Mutating a minibinder against a MORN repeat protein

The starting design was a 71-residue minibinder whose strands, loops and helix lay against a MORN repeat protein from Cystobacterineae.

Target sequence: MLPSKMMKTLTLGVVLAAPMAFAEGQATKSAATYKLNCPAGTKQFGNADDGLFCRKAEATDGMHTPHGPYMSYYPNGQKRSEGQYVDGFRSGQWTFYNEAGQVTGRTEFQRENYHGKRVLYFANGKPRIVEEYANGKRNGLVQEFSEDGKLIRQAQYRDDQQVAAK

Starting binder sequence: MLKFFIKQPGKDEIEVEVDLYVDPETKSLTYGPPKALEGLVTEESVKEVIEEIKKNAPEYIKEFLEELKKE

Predicted starting complex, target first:
């Protein structure tokens, strides 16, 4: 129970049919750019500025949960991040971009936790950091590279603790 | 939009943002994916945010509909 440890500020956004019709006119110009392939049982929601996401079409306890593809954009129209949610949690591979459209990172998630590989890139597209995670903790090899691709540091981790056998 | 400030033992406080959408016709709530403005977001943190939203969803819907009447 965390009621005393959680503070909240509420600001309500309004989604009305009339604003949707006006936004649809603007979205018609860029509809193909702002369209997700939402799986059966889900529908697209959100907006380009705050993030486009699929949500379950059926409400549970009056609520619709994010589920399926996600995409967000910079103001210049380039992708900012993309991936997917399963039952409200980030899952699978996520790709992150800079404003120039270059991939800056790829991270594997399992229910919001890092799980698998996390790779950060230099602007030249070469890996800068490669990390292995299990259940949100470094678990495996962690490597750092120079811009020309040379390995400059590495360490082995088990549950966020560096292995002493080095 | 909701902002949550979650304190975890041994860690810095995390700010998590969640956009809320209310459909006045069906009186249903959609929450956007929780977003962290700082720090690492975990499965446990997201569960807590979702549970708090679920617990208060009727109140959020009521508040939204009241705000709609003012316009």
């Amino acid at each position: 129970m965390l009621p005393s440890k959680m503070m909240k500020t509420l600001t309500l956004g309004v989604v009305l049919a009339a604003p949707m019709a006006f936004a649809e006119g603007q979205a018609t110009k860029s509809a193909a750019t702002y369209k997700l392939n939402c799986p059966a049982g889900t529908k697209q929601f959100g907006n380009a500025d705050d993030g486009l996401f699929c949500r379950k079409a059926e409400a549970t306890d009056g609520m619709h949960t994010p589920h399926g593809p996600y995409m967000s954009y910079y103001p210049n129209g380039q992708k900012r991040s993309e991936g997917q949610y399963v039952d409200g949690f980030r899952s699978g591979q996520w790709t992150f971009y800079n404003e120039a459209g270059q991939v800056t990172g790829r991270t594997e998630f399992q229910r919001e936790n890092y799980h698998g590989k996390r790779v950060l890139y230099f602007a030249n597209g070469k890996p800068r950091i490669v990390e292995e995670y299990a259940n949100g903790k470094r678990n495996g090899l962690v490597q750092e590279f120079s811009e020309d691709g040379k390995l400059i540091r590495q360490a082995q981790y088990r549950d966020d603790q560096q292995v002493a056998a080095k | 939009m909701l902002k949550f400030f979650i304190k975890q033992p041994g860690k810095d406080e995390i700010e998590v943002e969640v956009d809320l959408y209310v459909d006045p016709e069906t009186k249903s709530l959609t929450y956007g994916p929780p977003k962290a403005l700082e720090g690492l977001v975990t499965e446990e943190s997201v569960k807590e945010v979702i549970e708090e939203i679920k617990k208060n969803a009727p109140e959020y819907i009521k508040e939204f509909l009241e705000e709609l009447k003012k316009e």

Every structure here, and every gain, loss or unchanged outcome, was computed rather than measured. Target residues are labelled as such, and all others belong to the binder.

The binder's first strand ran along the target's N-terminal segment, with Phe4 and Ile6 against target Met6. In the fourth strand, Leu29 formed backbone hydrogen bonds with target Gly62 and His64. Tyr21, Thr30 and Pro33 covered an aromatic patch that included target Phe45 and Phe53. The helix rested on target Phe89 and Met63, and its Glu43 formed a salt bridge with target Arg111.

Each mutant was compared with its parent, the best design up to that point.

1. S28T with K55E outperformed the starting design in silico. In the fourth strand, Thr28 kept serine's hydrogen bond to target His64 and added packing against target Ala59 and Gly62, plausibly through its extra methyl group. Helix position 55 made no lasting contact either way, though its contribution could not be separated. This mutant became the parent.

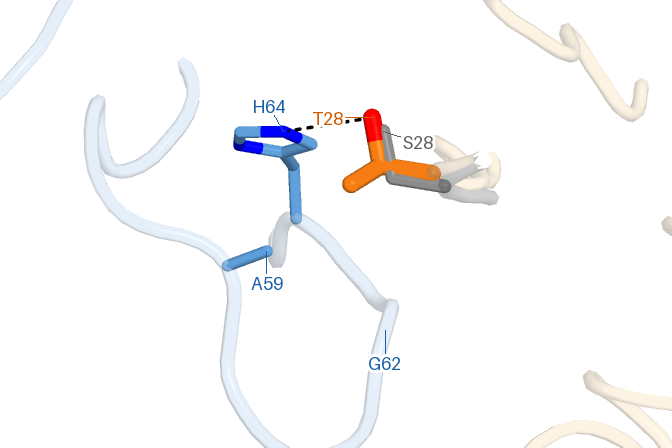
S28T, with the old side chain in gray, the new one in orange, and target Ala59, Gly62 and His64 in blue. Dashes in these pictures mark polar contacts in a single prediction; some don't hold up in repeat predictions, and the text doesn't count them.

2. L2M with P34E ranked far lower. In the first strand, methionine packed against target Leu10 just as leucine had. Loop residue Pro34 had only grazed target Tyr85 and Gly88, whereas glutamate sat against target Asp50. Repulsion between the acids, or the loss of proline's rigidity, may explain the drop.

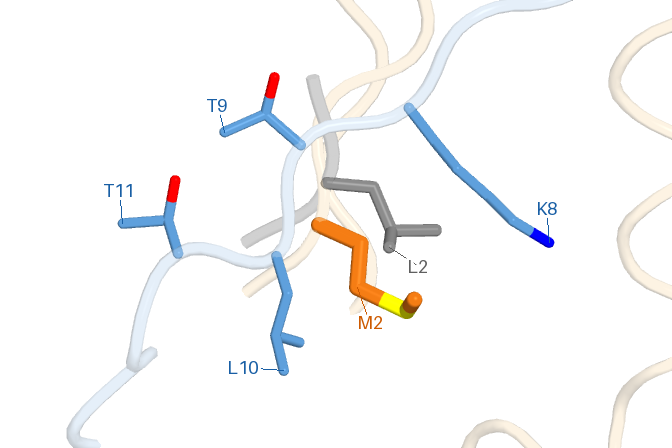
L2M beside target Lys8, Thr9, Leu10 and Thr11.

3. Predicted binding was much weaker with F4Y, G32L and V49A. Phe4 had packed against target Met6 and Lys8, but tyrosine found no stable partner. Loop residue Leu32 pressed against target Phe53, Pro66 and Tyr85, while helix position 49 lost a faint contact with target Met6. The binder shifted and lost two backbone hydrogen bonds, perhaps because of the added hydroxyl or the bulk replacing glycine.

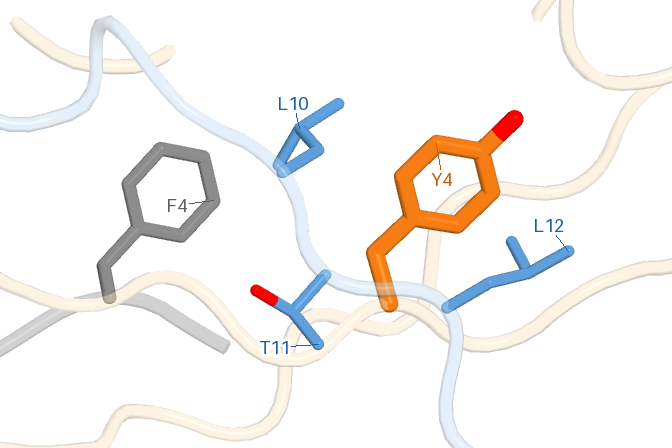
F4Y near target Leu10, Thr11 and Leu12, with the old binder overlaid on the new pose.

4. F5L with E52Y underperformed in silico. Leu5 preserved the first strand's backbone bond and packing with target Met7. On the helix, Tyr52 exchanged a salt bridge to target Lys8 for a hydrogen bond and reached target Met6. Phe4 lost its contact with that lysine, suggesting that the bulky ring disturbed nearby packing.

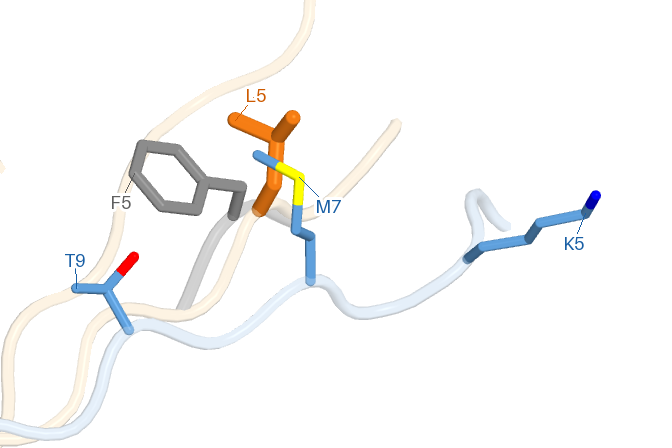
F5L beside target Lys5, Met7 and Thr9.

5. Together, K3T and Y21K were expected to hurt badly. In the third strand, Tyr21 had covered target Val15, Phe45 and Phe53, but lysine left them for target Phe22. The pose changed, and position 3 switched its backbone pairing from target Thr9 to target Thr11. A charged side chain probably suited the nonpolar patch poorly.

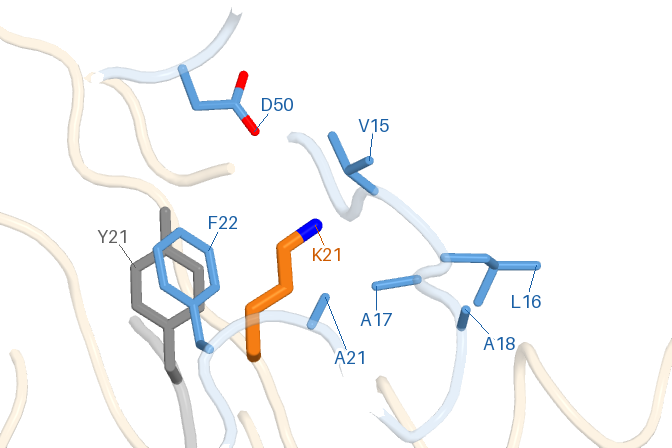
Y21K with target Val15, Phe22 and Asp50.

6. Y21L with L29W left predicted binding about the same, so the parent stayed. Leu21 retained tyrosine's three packing partners, suggesting that nonpolar surface mattered more there than an aromatic ring. Trp29 kept the packing against target Met63 and both backbone bonds, which require no particular side chain.

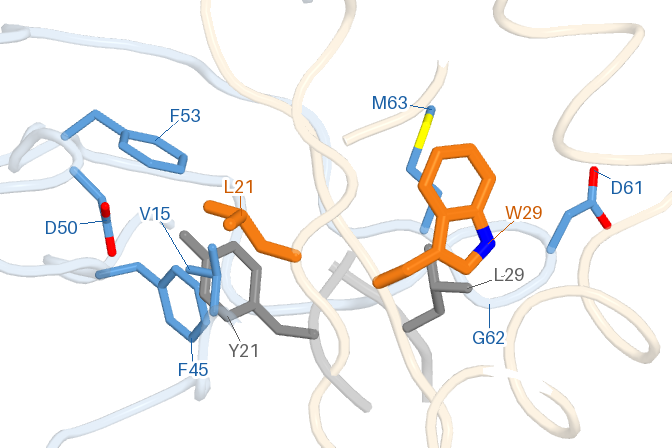
Y21L and L29W with target Val15, Phe45, Phe53 and Met63.

7. The mutant carrying L29F and V41Y ranked far below the parent. Phe29 maintained leucine's contacts. Loop residue Tyr41 kept valine's packing against target Glu112 and added hydrogen bonds to target Arg90 and Glu112, but Lys7, Thr28 and Lys35 each lost a hydrogen bond. Accommodating tyrosine may have cost more elsewhere than it gained locally.

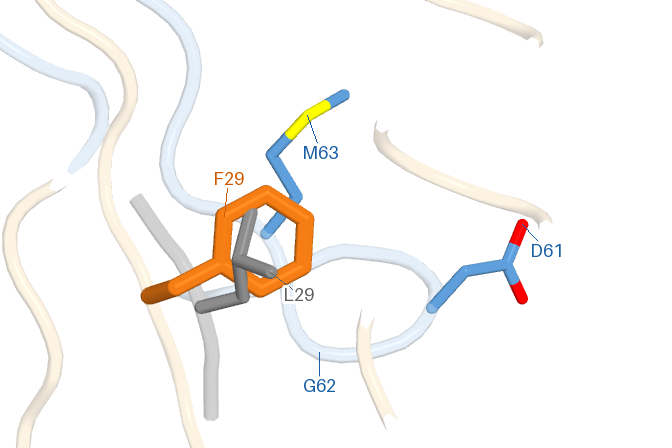
L29F beside target Asp61, Gly62 and Met63.

8. F5L with K7T was neutral in silico and was not kept. Leu5 and loop residue Thr7 preserved the backbone bonds to target Met7 and Lys5, respectively, although packing against that methionine was lost. This tolerance pointed to E52Y as the likelier cause of the decline in mutant 4.

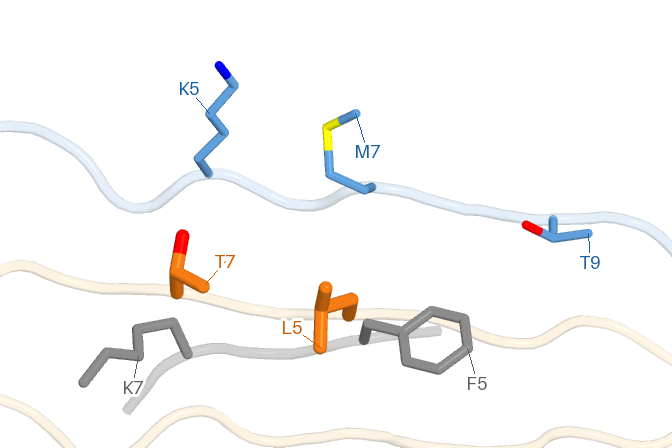
F5L and K7T alongside target Lys5, Met7 and Thr9.

9. Combining F4L, K54N and A57F made predicted binding far weaker. In the parent, Phe4 lay against target Met6 and Lys8, and helix residues Lys54 and Ala57 against target Met63. The mutant could not be placed reliably on the target, so no new contacts were available to explain the result.

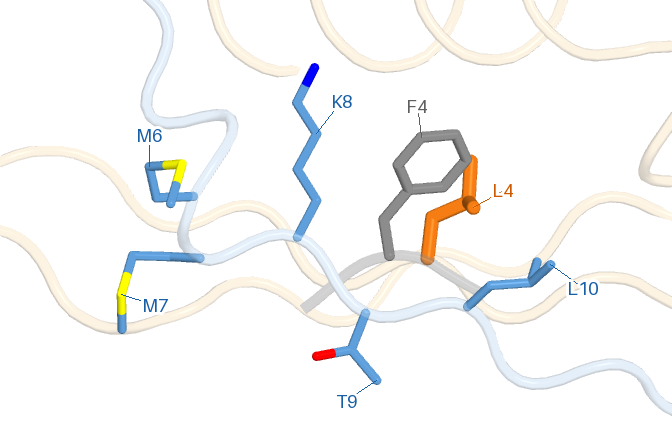
F4L with target Met6, Met7 and Lys8.

10. L29F with E52L ranked about level with the parent, which was retained. Phe29 again preserved leucine's contacts, making V41Y the stronger suspect in mutant 7. Leu52 gave up the salt bridge to target Lys8 and merely brushed target Ser4. The binder moved and its first three residues lost contacts, and why this cost so little was unclear.

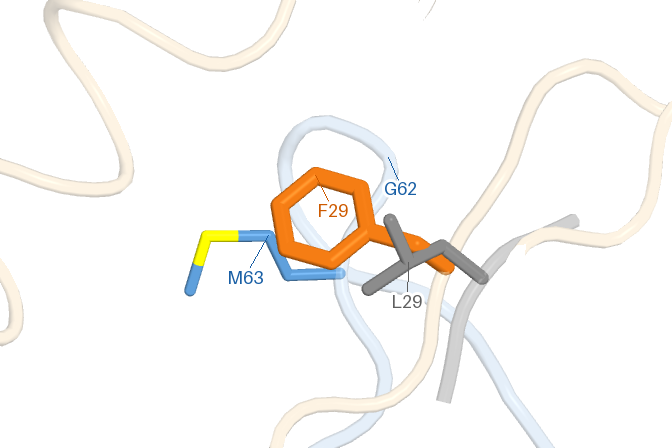
L29F next to target Gly62 and Met63.

11. F4D with E43Q greatly underperformed in silico. Asp4 lost phenylalanine's packing, and the start of the first strand lost its pairing as the binder shifted. Gln43 contacted target Glu112 and Asn113 but, being uncharged, could not keep the salt bridge to target Arg111. Either mutation could have been responsible.

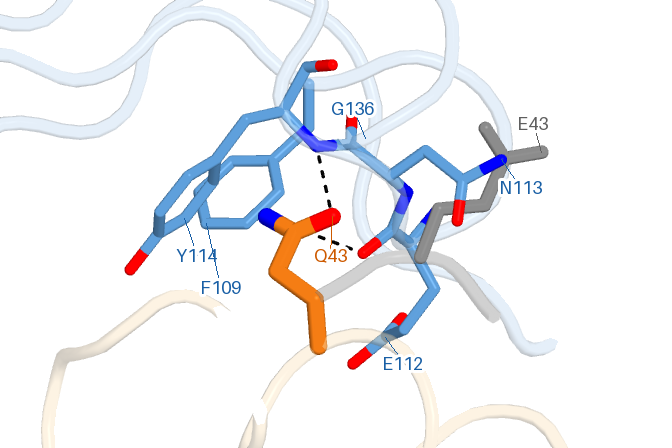
E43Q near target Glu112, Asn113 and Tyr114, with the old binder superimposed on the new pose.

12. K7R and E67R were together expected to hurt. Arg7 traded the backbone bond with target Lys5 for packing against target Met7. Near the helix end, Arg67 leaned on target Leu12, which glutamate had scarcely reached, while Tyr21 lost target Phe53. The new packing apparently did not make up for the losses.

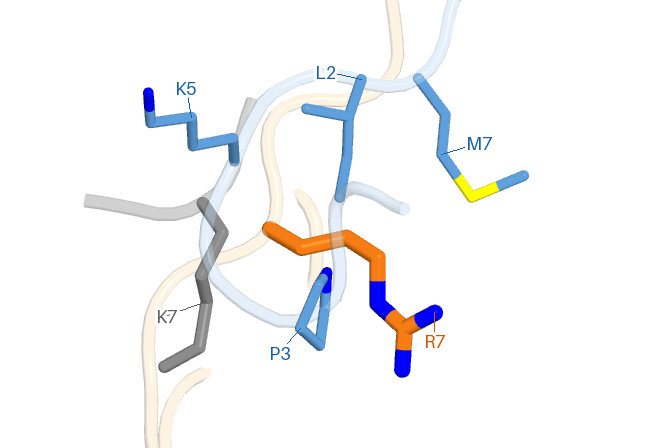
K7R with target Pro3, Lys5 and Met7.

13. Predicted binding weakened with L2N and K7Q. Asn2 no longer packed against target Leu10, Gln7 lost the backbone bond to target Lys5, and Phe4 came away from target Met6. A small polar amide is a poor partner for leucine, so L2N plausibly loosened the strand, though its effect was not isolated.

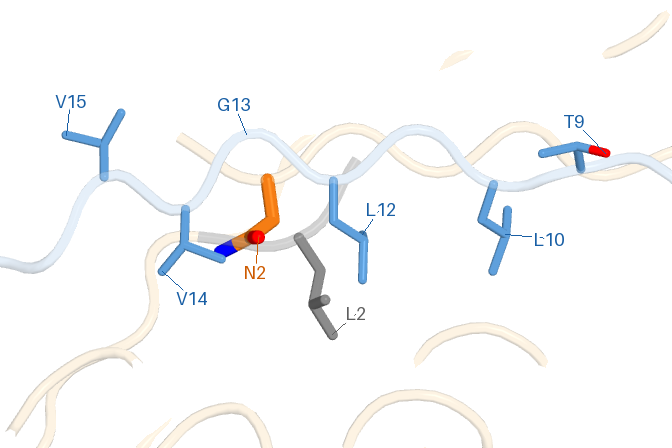
L2N near target Thr9, Leu10 and Leu12.

14. D19N with L40E ranked higher. Both positions lay in loops. Asp19 had sat close to the similarly charged target Asp50, whereas neutral asparagine packed against it. Glu40 exchanged leucine's contact with target Tyr114 for a salt bridge to target Arg90. Better charge matching at either site could explain the gain, and this mutant became the parent.

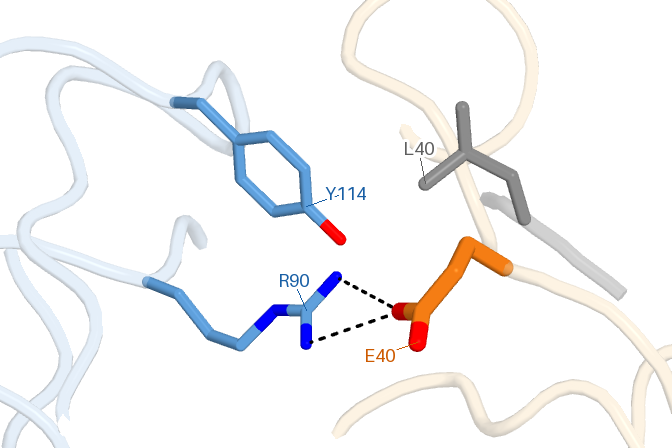
L40E with target Arg90 and Tyr114.

15. E17H, V41L and E59K were jointly expected to help. Neither position 17 in the second strand nor position 59 in the helix held a lasting contact before or after, and Leu41 packed against target Glu112 as valine had. Tyr21 gained hydrogen bonds to target Asn47 and Asp50 while losing target Phe53, and Ile6 gained target Met6. The benefit may therefore have been indirect. All three mutations were carried forward.

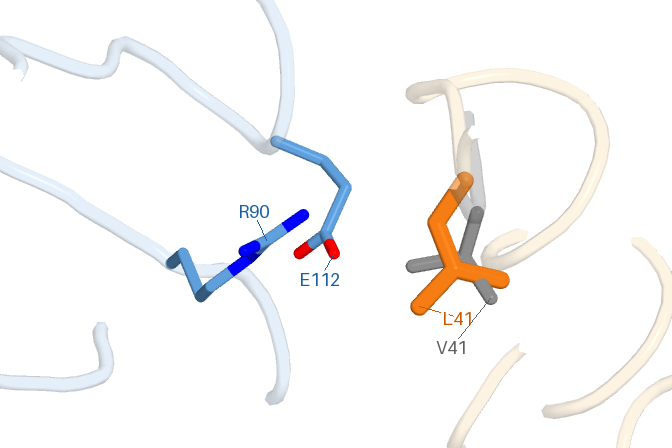
V41L beside target Arg90 and Glu112.

16. P9E with E48K made little difference to predicted binding and was not adopted. Loop position 9 stayed at the fringe, skimming target Ser4 instead of target Pro3. On the helix, Lys48 reached target Met6 where glutamate had made no lasting contact, without evident benefit.

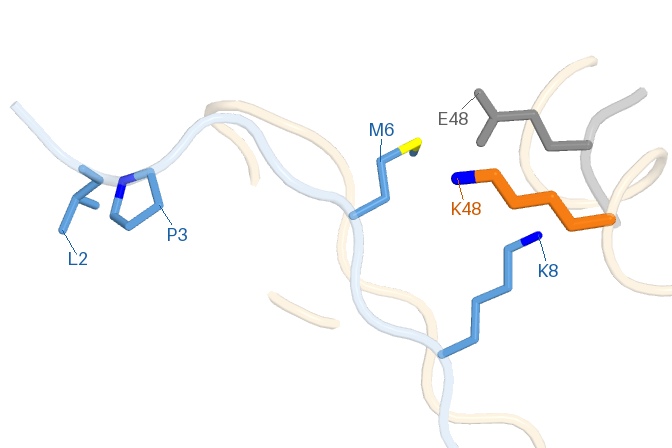
E48K near target Pro3, Met6 and Lys8.

17. E40Q with L68T roughly matched the parent in silico and did not replace it. In this parent, Glu40 only grazed target Tyr114, so its earlier salt bridge had not persisted. Gln40 packed against that tyrosine and hydrogen-bonded to it, while helix residue Thr68 lost leucine's contact with target Val14. The effects may have cancelled, or both may have been small.

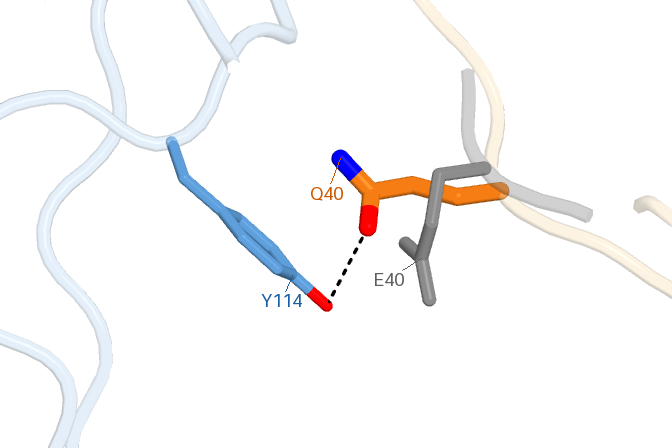
E40Q beside target Tyr114.

The best design overall was mutant 15, carrying E17H, D19N, S28T, L40E, V41L, K55E and E59K. It ranked far higher than the starting design, and its interface was predicted with confidence.

Final binder sequence: MLKFFIKQPGKDEIEVHVNLYVDPETKTLTYGPPKALEGELTEESVKEVIEEIKENAPKYIKEFLEELKKE

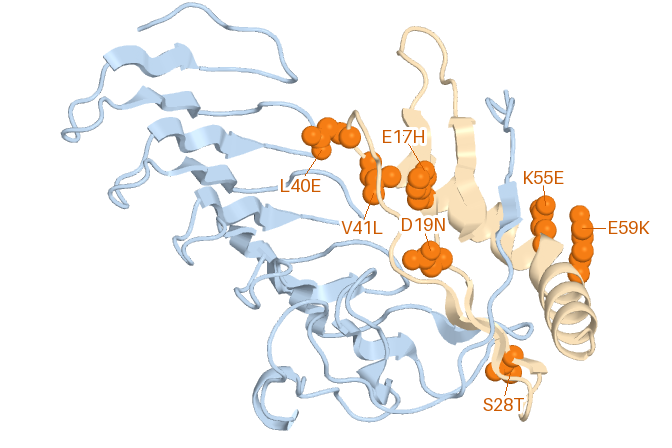
The final complex, with the target in pale blue, the binder in pale orange, and side chains that differ from the start as orange spheres.

Against this target, the predictions favored a first strand paired with the target's N-terminal segment, with a nonpolar residue at position 2 and phenylalanine at 4. Every mutant replacing Phe4 ranked far lower, although each carried other mutations too. At the center, they favored tyrosine or leucine at 21, threonine at 28, and backbone pairing at 29, where large aromatics were tolerated. Thr30, Tyr31 and Pro33 also carried this surface but were never varied.

Around that core, the favored designs had neutral Asn19 beside target Asp50, an aliphatic residue at 41, and acidic Glu43 facing target Arg111. With the caution that mutations always came in groups, the predictions argued against acids near target Asp50, lysine at 21, added bulk at 32, and tyrosine at 41 or 52.